The target is a GFA family protein from Paradevosia shaoguanensis.

Target sequence: MPEGKTRIARCACGALEVRVEGEPFEVHMCSCRDCQRSSGSAFTYTAFFAPEMRITVSGEYRTWRRLAETGRYDDSCFCPNCGATVFGWVEGYPGVTKVAVGCFNEPDFPAPTKLCWSSRKAAWLVMPDGIEELATQ

Starting binder sequence: GVIVFTAEDIRAYIRDARRFRRRVRREFRAGNFDVLPALYVGVRTYQANNPNPTARERRFFRRAGRLLARLQRKAGPLRLQ

Computed backbone of the complex, before any changes:
């Protein structure tokens, strides 16, 4: 059975909701080119949930599939009304759901433990102690 | 279906870390791509749901993490994006 909080991630207009029962097994930032372009931010802030976590999607979404740097697919699911990306999947980890942490809108959501692609990090971004920086991945 | 390692599975590996390491190396040699990510997820999920680990558990997480990270670097497809 999943343990931990129940949380709801929402798109900007509220039409797409993702309810998650359980704790993320990993939370990280990424500054690779694709993450910056797809988010419109200097980095993504993403939580990853194991397949045994109860995840309930409500509302319509569209899926955009891209090939990551590794050649593996990376799916982003976004609200067709407001365009916000809320959740998705990655080929390398079957059954794992990624969720855009900002969509939880919880200021006390677990902090990231690493920044992937720090070699492409914005120069002004200063990382707190305790966050591992990986040049690529 | 999706391969899942439960908390009970991970507790058994914590009790017998040599069995865990043998399983990981065997699956890597066999190219069983689905099993290794599932083991990583199982270990990390167990860790995330156990905020006060014992010394034995902390040792297991450290060693399991290093082994899986090493093999993930070699295998490429096992890395989270």
């Amino acid at each position: 059975m999943p343990e931990g909080k129940t949380r709801i991630a929402r798109c900007a207009c509220g039409a797409l909701e993702v309810r998650v029962e359980g704790e993320p097994f990993e939370v990280h930032m990424c500054s690779c080119r694709d993450c910056q372009r797809s988010s419109g931010s200097a980095f993504t802030y993403t939580a990853f949930f194991a397949p045994e976590m109860r995840i309930t999607v409500s509302g319509e979404y569209r899926t955009w599939r891209r090939l990551a740097e590794t050649g593996r697919y990376d799916d982003s699911c976004f609200c067709p009304n407001c365009g916000a990306t809320v959740f998705g999947w990655v080929e390398g980890y079957p059954g794992v759901t990624k969720v855009a942490v900002g969509c939880f809108n919880e200021p006390d959501f677990p902090a990231p433990t690493k920044l992937c692609w720090s070699s492409r990090k914005a120069a002004w971004l200063v990382m707190p102690d305790g966050i591992e920086e990986l040049a690529t991945q | 279906g999706v391969i899942v390692f439960t908390a009970e599975d991970i507790r058994a590996y914590i009790r017998d870390a040599r069995r865990f390491r043998r399983r990981v190396r065997r699956e890597f040699r066999a190219g069983n791509f689905d099993v290794l990510p599932a083991l990583y997820v199982g270990v990390r999920t167990y860790q995330a749901n156990n905020p006060n680990p014992t010394a034995r558990e902390r040792r297991f997480f450290r060693r399991a993490g290093r082994l899986l990270a090493r093999l993930q670097r070699k295998a490429g497809p096992l890395r989270l994006q």

Every structure here is a computed model, and every binding outcome is a prediction from those models rather than a measurement.

## Design 1

The binder takes Val2→Ala, Thr45→Phe and Gln81→Thr. Val2 rests on the target's Pro51, Pro94 and Gly95, Thr45 in helix 3 sits against its Ala50, and Gln81 has no steady partner.

Following these changes, predicted binding is far weaker, and the starting binder remains the current lead. No reliable pose emerges. A phenyl ring may be too large at 45, though trimming Val2 could also cost packing.

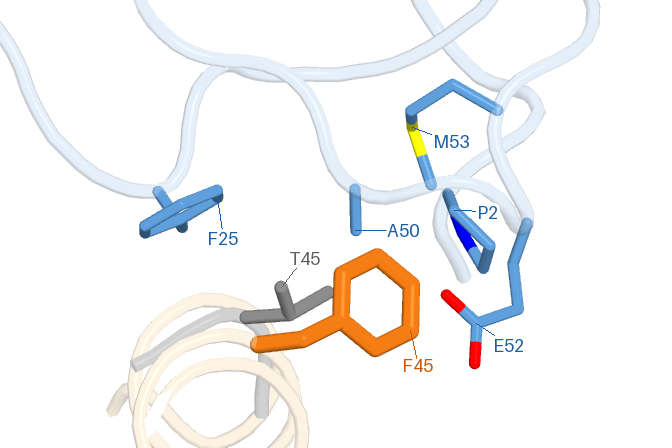
Thr45→Phe near the target's Phe25, Ala50 and Met53, with the old side chain gray, the new one orange and target residues blue. Here and below, any dashes link polar atoms that lie close in one sampled model; the text follows the consensus of the predictions, so the two can differ.

## Design 2

Pro37→Val and Arg44→Lys both fall in helix 3. Pro37 lies against the target's Tyr93. Arg44 packs on the target's Phe25, hydrogen-bonds to its backbone and forms a salt bridge with Glu26.

This mutant looks like an improvement in the model and becomes the current lead. Val37 and Lys44 keep the packing, but the hydrogen bond and salt bridge go, suggesting that they are dispensable. Elsewhere, binder Asn49 gains a hydrogen bond to the target's Glu23 backbone, while Val4 leaves Pro51. Neither change can be credited alone.

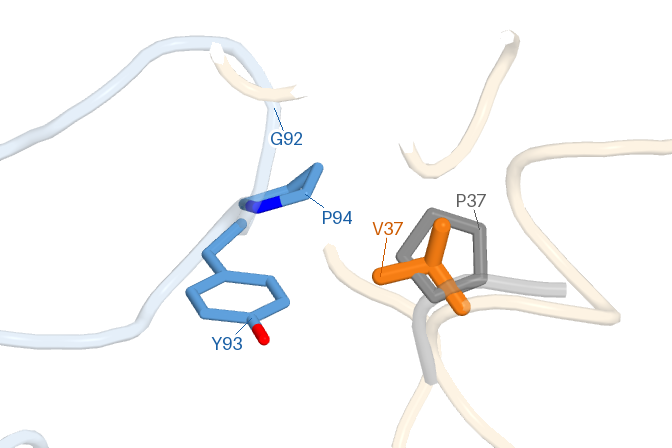
Pro37→Val beside the target's Gly92, Tyr93 and Pro94.

## Design 3

Phe5→Trp and Leu80→Phe enlarge loop residues at opposite ends of the binder. Phe5 grazes the target's Glu52, and Leu80 packs against its Gly92 and Tyr93.

The predicted effect is a wash, so neither is kept. Trp5 still only grazes Glu52, and Phe80 meets its partners more lightly than leucine does. The extra aromatic bulk apparently finds nothing useful to fill.

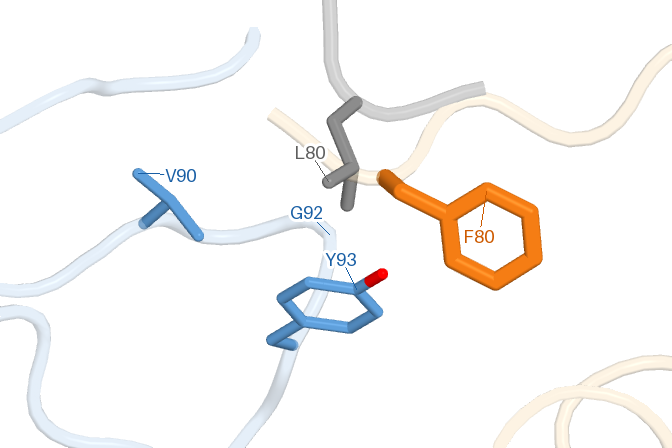
Leu80→Phe near the target's Val90, Gly92 and Tyr93.

## Design 4

Here we have Ala7→Ser in helix 1 and Thr45→Ser in helix 3. Ala7 has no regular contact, while Thr45 now packs on the target's Ala50 and Met53.

Together they make the binder a better one by prediction, and this becomes the current lead. Ser7 hydrogen-bonds to the target's Glu52 through both backbone and side chain, and Ser45 only brushes Phe25, Ala50 and Met53. Binder Val2, Val4 and Asn49 gain packing on Pro94, Pro51 and Met53, respectively. A hydroxyl suits the glutamate's carboxylate, and losing a methyl at 45 may let the neighbors settle closer.

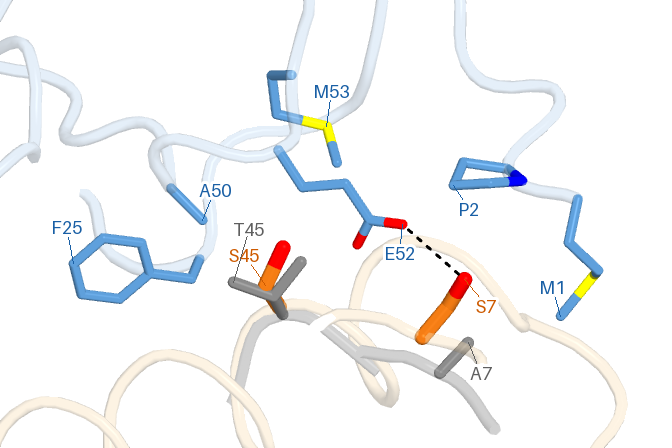
Ala7→Ser and Thr45→Ser with the target's Phe25, Ala50, Glu52 and Met53.

## Design 5

The changes are Ser45→Phe and Gln81→Met. Ser45 lightly touches the target's Phe25, Ala50 and Met53, and the terminal Gln81 skims its Phe48 and Gln137.

The binder is now expected to bind far more weakly, and the current lead stands. The model cannot place it with confidence. Phe45 is the change shared with design 1, which strengthens the suspicion of crowding there, although it never appears alone.

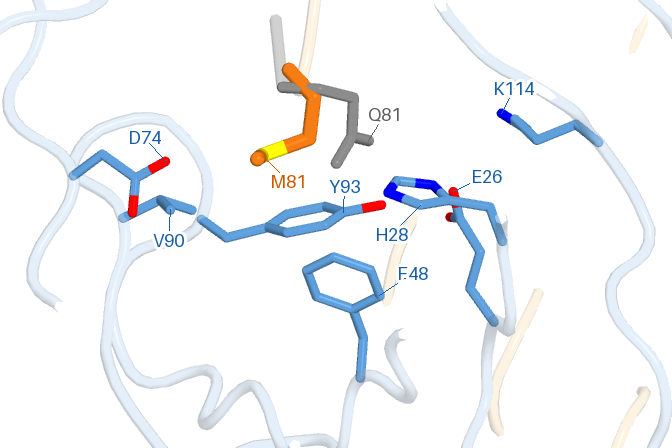
Gln81→Met near the target's His28, Phe48, Val90 and Tyr93.

## Design 6

This design combines Arg19→Ala in helix 2 with Pro77→Phe and Arg79→Tyr in the C-terminal tail. Arg19 makes no steady contact, Pro77 brushes the target's Arg72, and Arg79 brushes its Gln137.

The modeled result is a step forward, and all three pass into the current lead. Tyr79 packs on Gln137 and hydrogen-bonds through its backbone to Arg72. Binder Leu80 gains packing on Gly92 and a backbone hydrogen bond to Gln137, while Tyr40 eases off Tyr93. Ala19 and Phe77 add no contact. The tail seems better seated, perhaps helped by removing positive charge near Arg72, but the contributions cannot be separated.

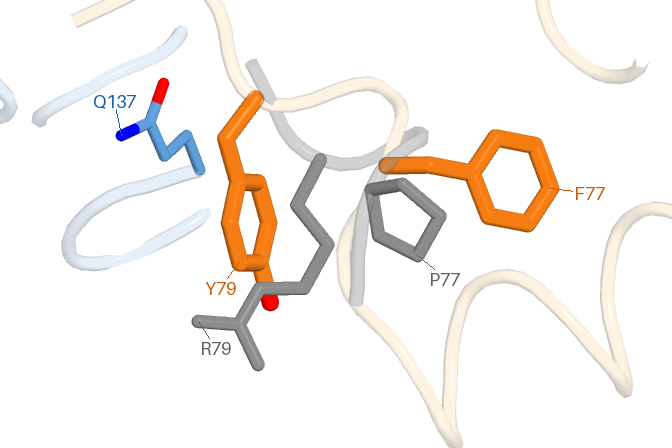
Arg79→Tyr and Pro77→Phe with the target's Gln137.

## Design 7

Val37→Arg and Tyr40→Ile alter helix 3. Val37 packs on the target's Tyr93, and Tyr40 lightly touches its Phe25, Glu26 and Tyr93.

A large impairment is predicted, so both are dropped. Arg37 keeps Tyr93 and hydrogen-bonds to the Gly92 backbone, but brings its charge close to the target's Arg72. Ile40 has no steady contact, and binder Tyr79 loses Arg72 and Gln137. Repulsion and a displaced tail plausibly outweigh the gains, which include a salt bridge from Lys44 to the target's Glu26.

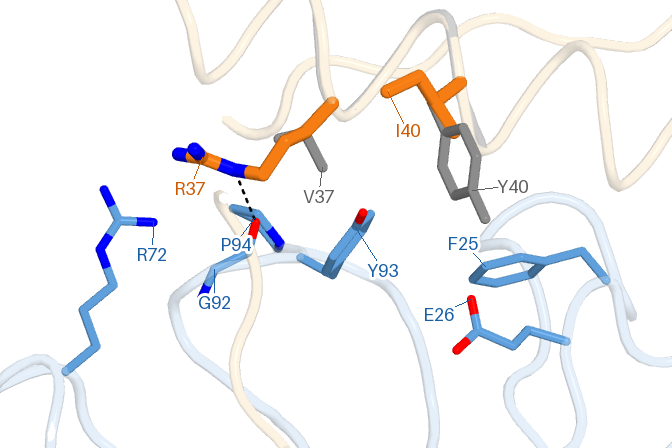
Val37→Arg and Tyr40→Ile with the target's Phe25, Glu26, Arg72 and Tyr93.

## Design 8

Next come Asn49→Lys in helix 3 and Leu78→Trp in the tail. Asn49 hydrogen-bonds to the target's Glu23 backbone and packs on Glu23 and Met53, while Leu78 grazes its Tyr93.

These make the computed binding much worse, and the current lead is unchanged. Lys49 keeps Met53 and forms a salt bridge with Glu52, and Trp78 packs on Tyr93. However, the Glu23 contacts disappear, as does binder Ser7's side-chain bond to Glu52. Lysine may compete with Ser7 for that carboxylate while abandoning a bond the shorter amide suits.

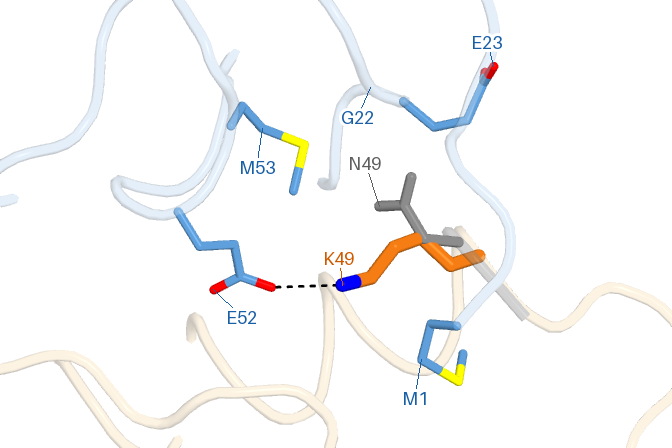
Asn49→Lys among the target's Glu23, Glu52 and Met53.

## Design 9

The binder receives Ser45→Pro, Leu78→Phe and Gln81→Ile. Ser45 sits lightly by the target's Phe25, Ala50 and Met53, and Leu78 by its Tyr93. Gln81 now packs on the target's Cys32 and makes a backbone hydrogen bond to Gln137.

After these changes, modeled binding is far weaker, and none is retained. Pro45 packs on Phe25 and Ala50, Phe78 has no lasting contact, and Ile81 moves to Thr70, Val90 and Tyr93. The binder's N-terminal region also loses packing and a hydrogen bond. Proline may distort helix 3, though the shifted tail is another candidate.

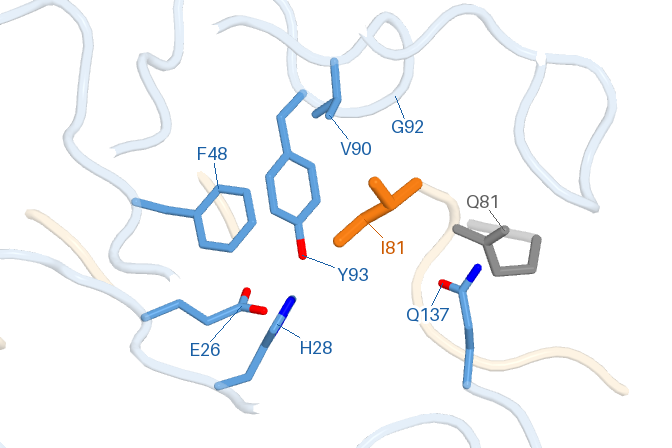
Gln81→Ile near the target's Phe48, Val90, Tyr93 and Gln137, with the old binder laid onto the new pose.

## Design 10

Ser45→Thr restores the original residue beside the target's Phe25, Ala50 and Met53, which serine only skims. Lys74→Arg changes a helix 4 residue with no steady partner.

The mutant looks like a long step backward in the prediction and is set aside. Thr45 packs on Ala50, but binder Ser7 loses its side-chain bond to Glu52 and Asn49 loses Met53. Since Arg74 makes no steady contact either, the added methyl is the likelier cause, apparently disturbing nearby interactions.

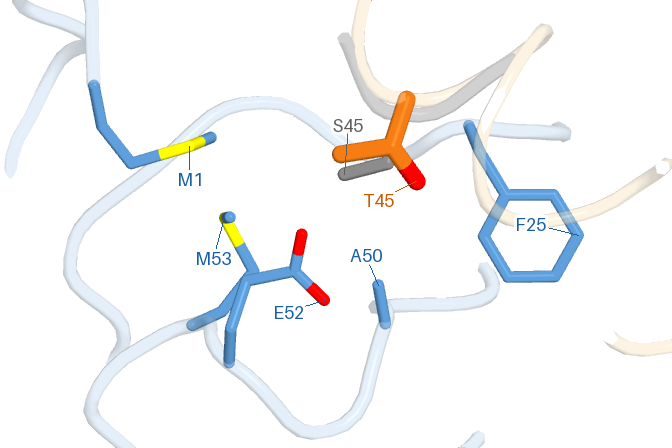
Ser45→Thr beside the target's Phe25, Ala50, Glu52 and Met53.

## Design 11

Tyr40→Trp and Leu78→Tyr introduce larger side chains. Tyr40 brushes the target's Phe25, Glu26 and Tyr93, and Leu78 also brushes Tyr93.

The model indicates a probable impairment, and the current lead stays. Trp40 finds no stable contact, and Tyr78 only grazes Arg72. Binder Leu80 loses Gly92 and Gln81 loses its bond to Gln137, so the cost may lie in a loosened tail.

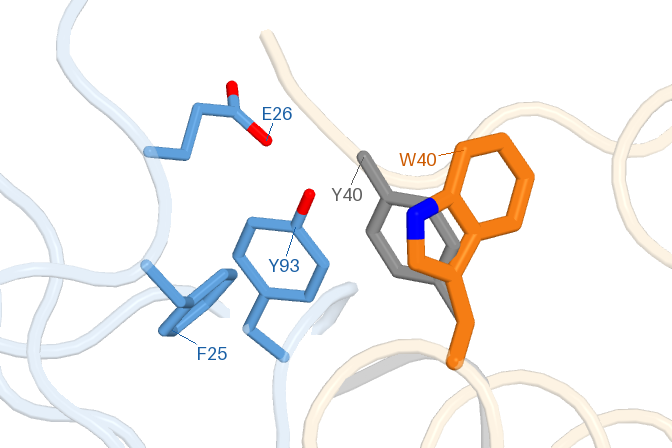
Tyr40→Trp near the target's Phe25, Glu26 and Tyr93.

## Design 12

Ala48→Gly removes a helix 3 methyl that lightly touches the target's Glu23, Pro24 and Phe25. Leu78→Ile reshapes the tail residue grazing its Tyr93.

The pair is predicted to make binding far worse and is discarded. Gly48 just reaches Glu23, and Ile78 just reaches Gln137. Binder Tyr79 and Gln81 lose their backbone bonds to Arg72 and Gln137. Glycine may weaken the helix, while isoleucine's branching near the backbone may redirect the tail.

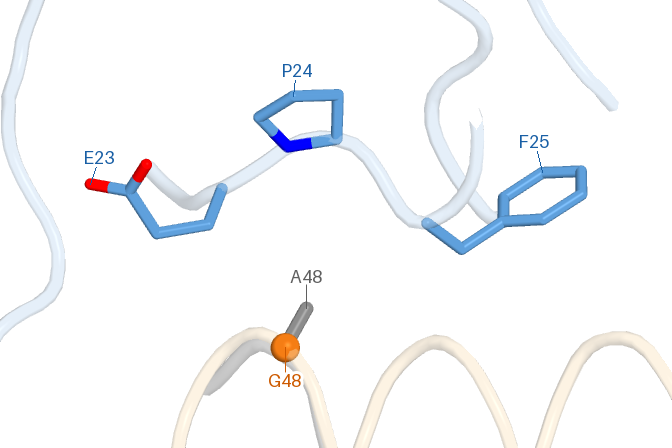
Ala48→Gly opposite the target's Glu23, Pro24 and Phe25.

## Design 13

Val41→Trp and Asn49→Arg both lie in helix 3. Val41 nestles among the target's Phe25, Ala50 and Val96, and Asn49 engages its Glu23 and Met53.

With both in place, expected binding falls sharply, leaving the current lead as it is. There is no dependable pose to inspect. Tryptophan probably overfills a hydrophobic site suited to valine, and arginine may share lysine's difficulty at 49.

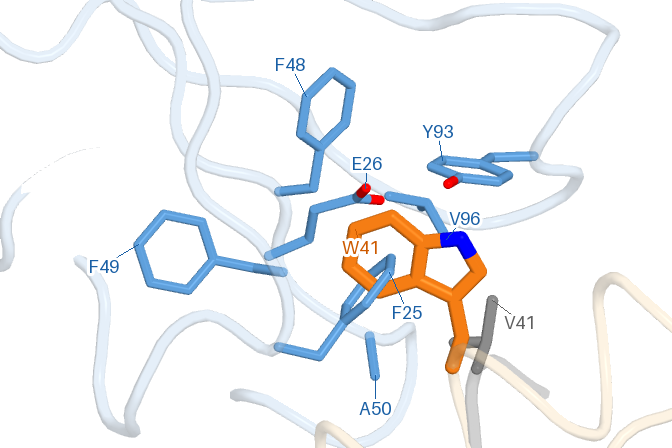
Val41→Trp near the target's Phe25, Ala50 and Val96, with the variant laid onto the earlier design's pose.

## Design 14

This design carries the loop changes Thr6→Asp and Leu80→Ile. Thr6 grazes the target's Glu52. Leu80 packs on its Phe48, Val90, Gly92 and Tyr93, with a backbone hydrogen bond to Gln137.

It looks like a wash in the model, and neither change carries forward. Ile80 reproduces leucine's contacts, as one might expect of a similarly sized aliphatic residue. Asp6 lies against Glu52 with no evident net benefit, perhaps because both are acidic.

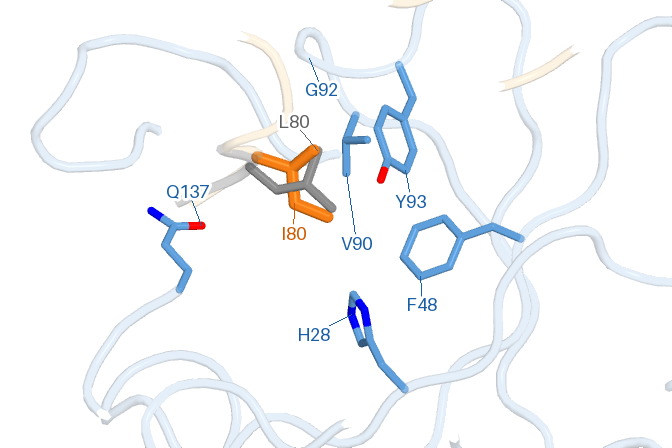
Leu80→Ile among the target's Phe48, Val90, Gly92, Tyr93 and Gln137.

## Design 15

The changes are Ala48→Leu, Asn49→Thr and Leu80→Ala. Ala48 skims the target's Glu23 through Phe25, Asn49 holds its Glu23 and Met53, and Leu80 covers the patch around its Phe48 and Val90.

The computed verdict is a severe impairment, so all are dropped. Leu48 packs on Phe25, but Thr49 only brushes Met1 and Glu3, and Ala80 retains only Gln137. Binder Tyr79 shifts onto Val90 and Tyr93, giving up its own anchors. Alanine is probably too small for that patch, and losing Asn49's hydrogen bond may compound the damage.

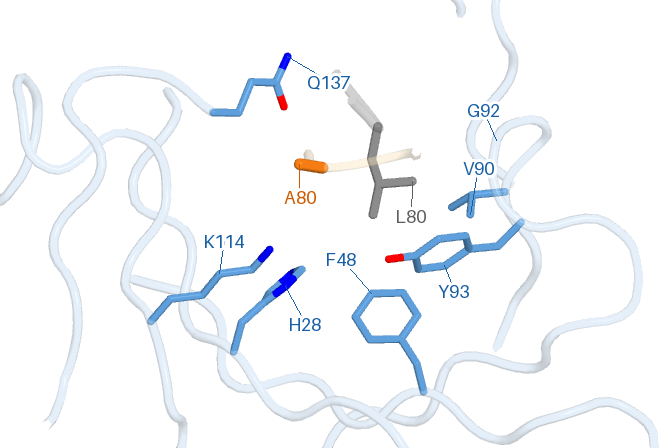
Leu80→Ala near the target's Phe48, Val90, Tyr93 and Gln137.

## Design 16

Pro51→Lys changes a binder loop residue with no steady contact. Gln81→Phe replaces the residue that packs on the target's Cys32 and bonds to its Gln137.

These leave predicted binding about the same, and the current lead holds. Lys51 packs on Glu23, and Phe81 trades Cys32 for His28 while keeping the Gln137 bond. That bond uses the binder's backbone, which may explain why it survives the swap.

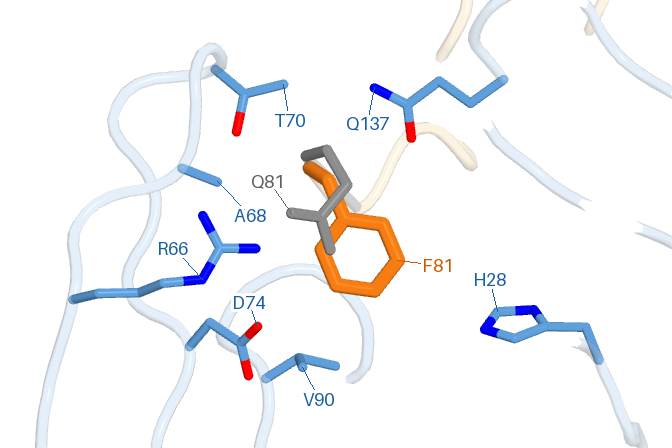
Gln81→Phe near the target's His28, Val90 and Gln137.

## Design 17

Val41→Lys, Lys44→Arg and Ala48→Arg run along one face of helix 3. All three existing residues touch the target's Phe25, Ala48 only lightly, and Val41 also packs on its Ala50 and Val96.

Following these changes, the binder is predicted to bind far more weakly, and none is kept. No trustworthy pose results. Arg44 is tolerated in the starting binder, so suspicion falls on burying a charge at 41 or crowding position 48.

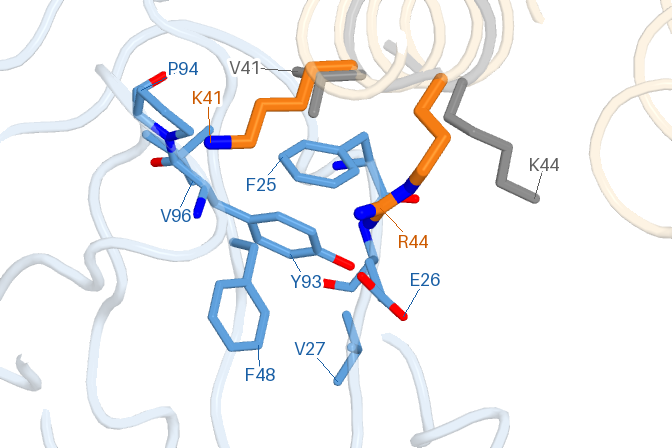
Val41→Lys and Lys44→Arg near the target's Phe25, Glu26 and Val96, with the variant laid onto the earlier design's pose.

## What the target wants

Design 6 is the best overall, with a confidently modeled interface and predicted binding far better than the start. It carries Ala7→Ser, Arg19→Ala, Pro37→Val, Arg44→Lys, Thr45→Ser, Pro77→Phe and Arg79→Tyr.

Final binder sequence: GVIVFTSEDIRAYIRDARAFRRRVRREFRAGNFDVLVALYVGVKSYQANNPNPTARERRFFRRAGRLLARLQRKAGFLYLQ

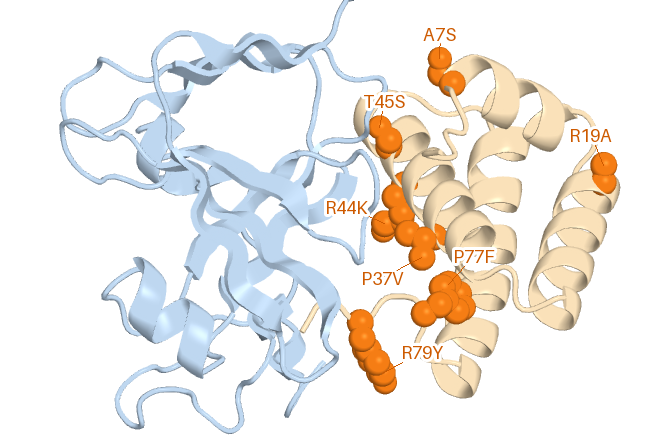
The whole final complex, with the target pale blue, the binder pale orange and side chains that differ from the start as orange spheres.

Because the changes come in groups, these preferences are inferences. The predictions favor a compact helix 3 face, with Val37 on the target's Tyr93, Val41 among its Phe25, Ala50 and Val96, Lys44 along its Phe25, and small residues at 45 and 48, serine and alanine. Beside this, they favor short, neutral hydrogen-bonding groups: Asn49 for the target's Glu23 backbone and Ser7 for its Glu52. Binder Val2 and Val4 add hydrophobic packing on the target's Pro94 and Pro51.

In the tail, the models favor Tyr79 against the target's Gln137, leucine or isoleucine at 80 on its Phe48, Val90, Gly92 and Tyr93, and backbone hydrogen bonds to its Arg72 and Gln137. Retaining Tyr40 and Leu78 seems prudent despite their light contacts.

The predictions argue against bulk or charge at 41, anything larger than serine at 45, positive charge at 37 or 49, and alanine at 80. Added salt bridges and bigger rings bring no predicted gain here when the existing hydrogen bonds are lost along the way.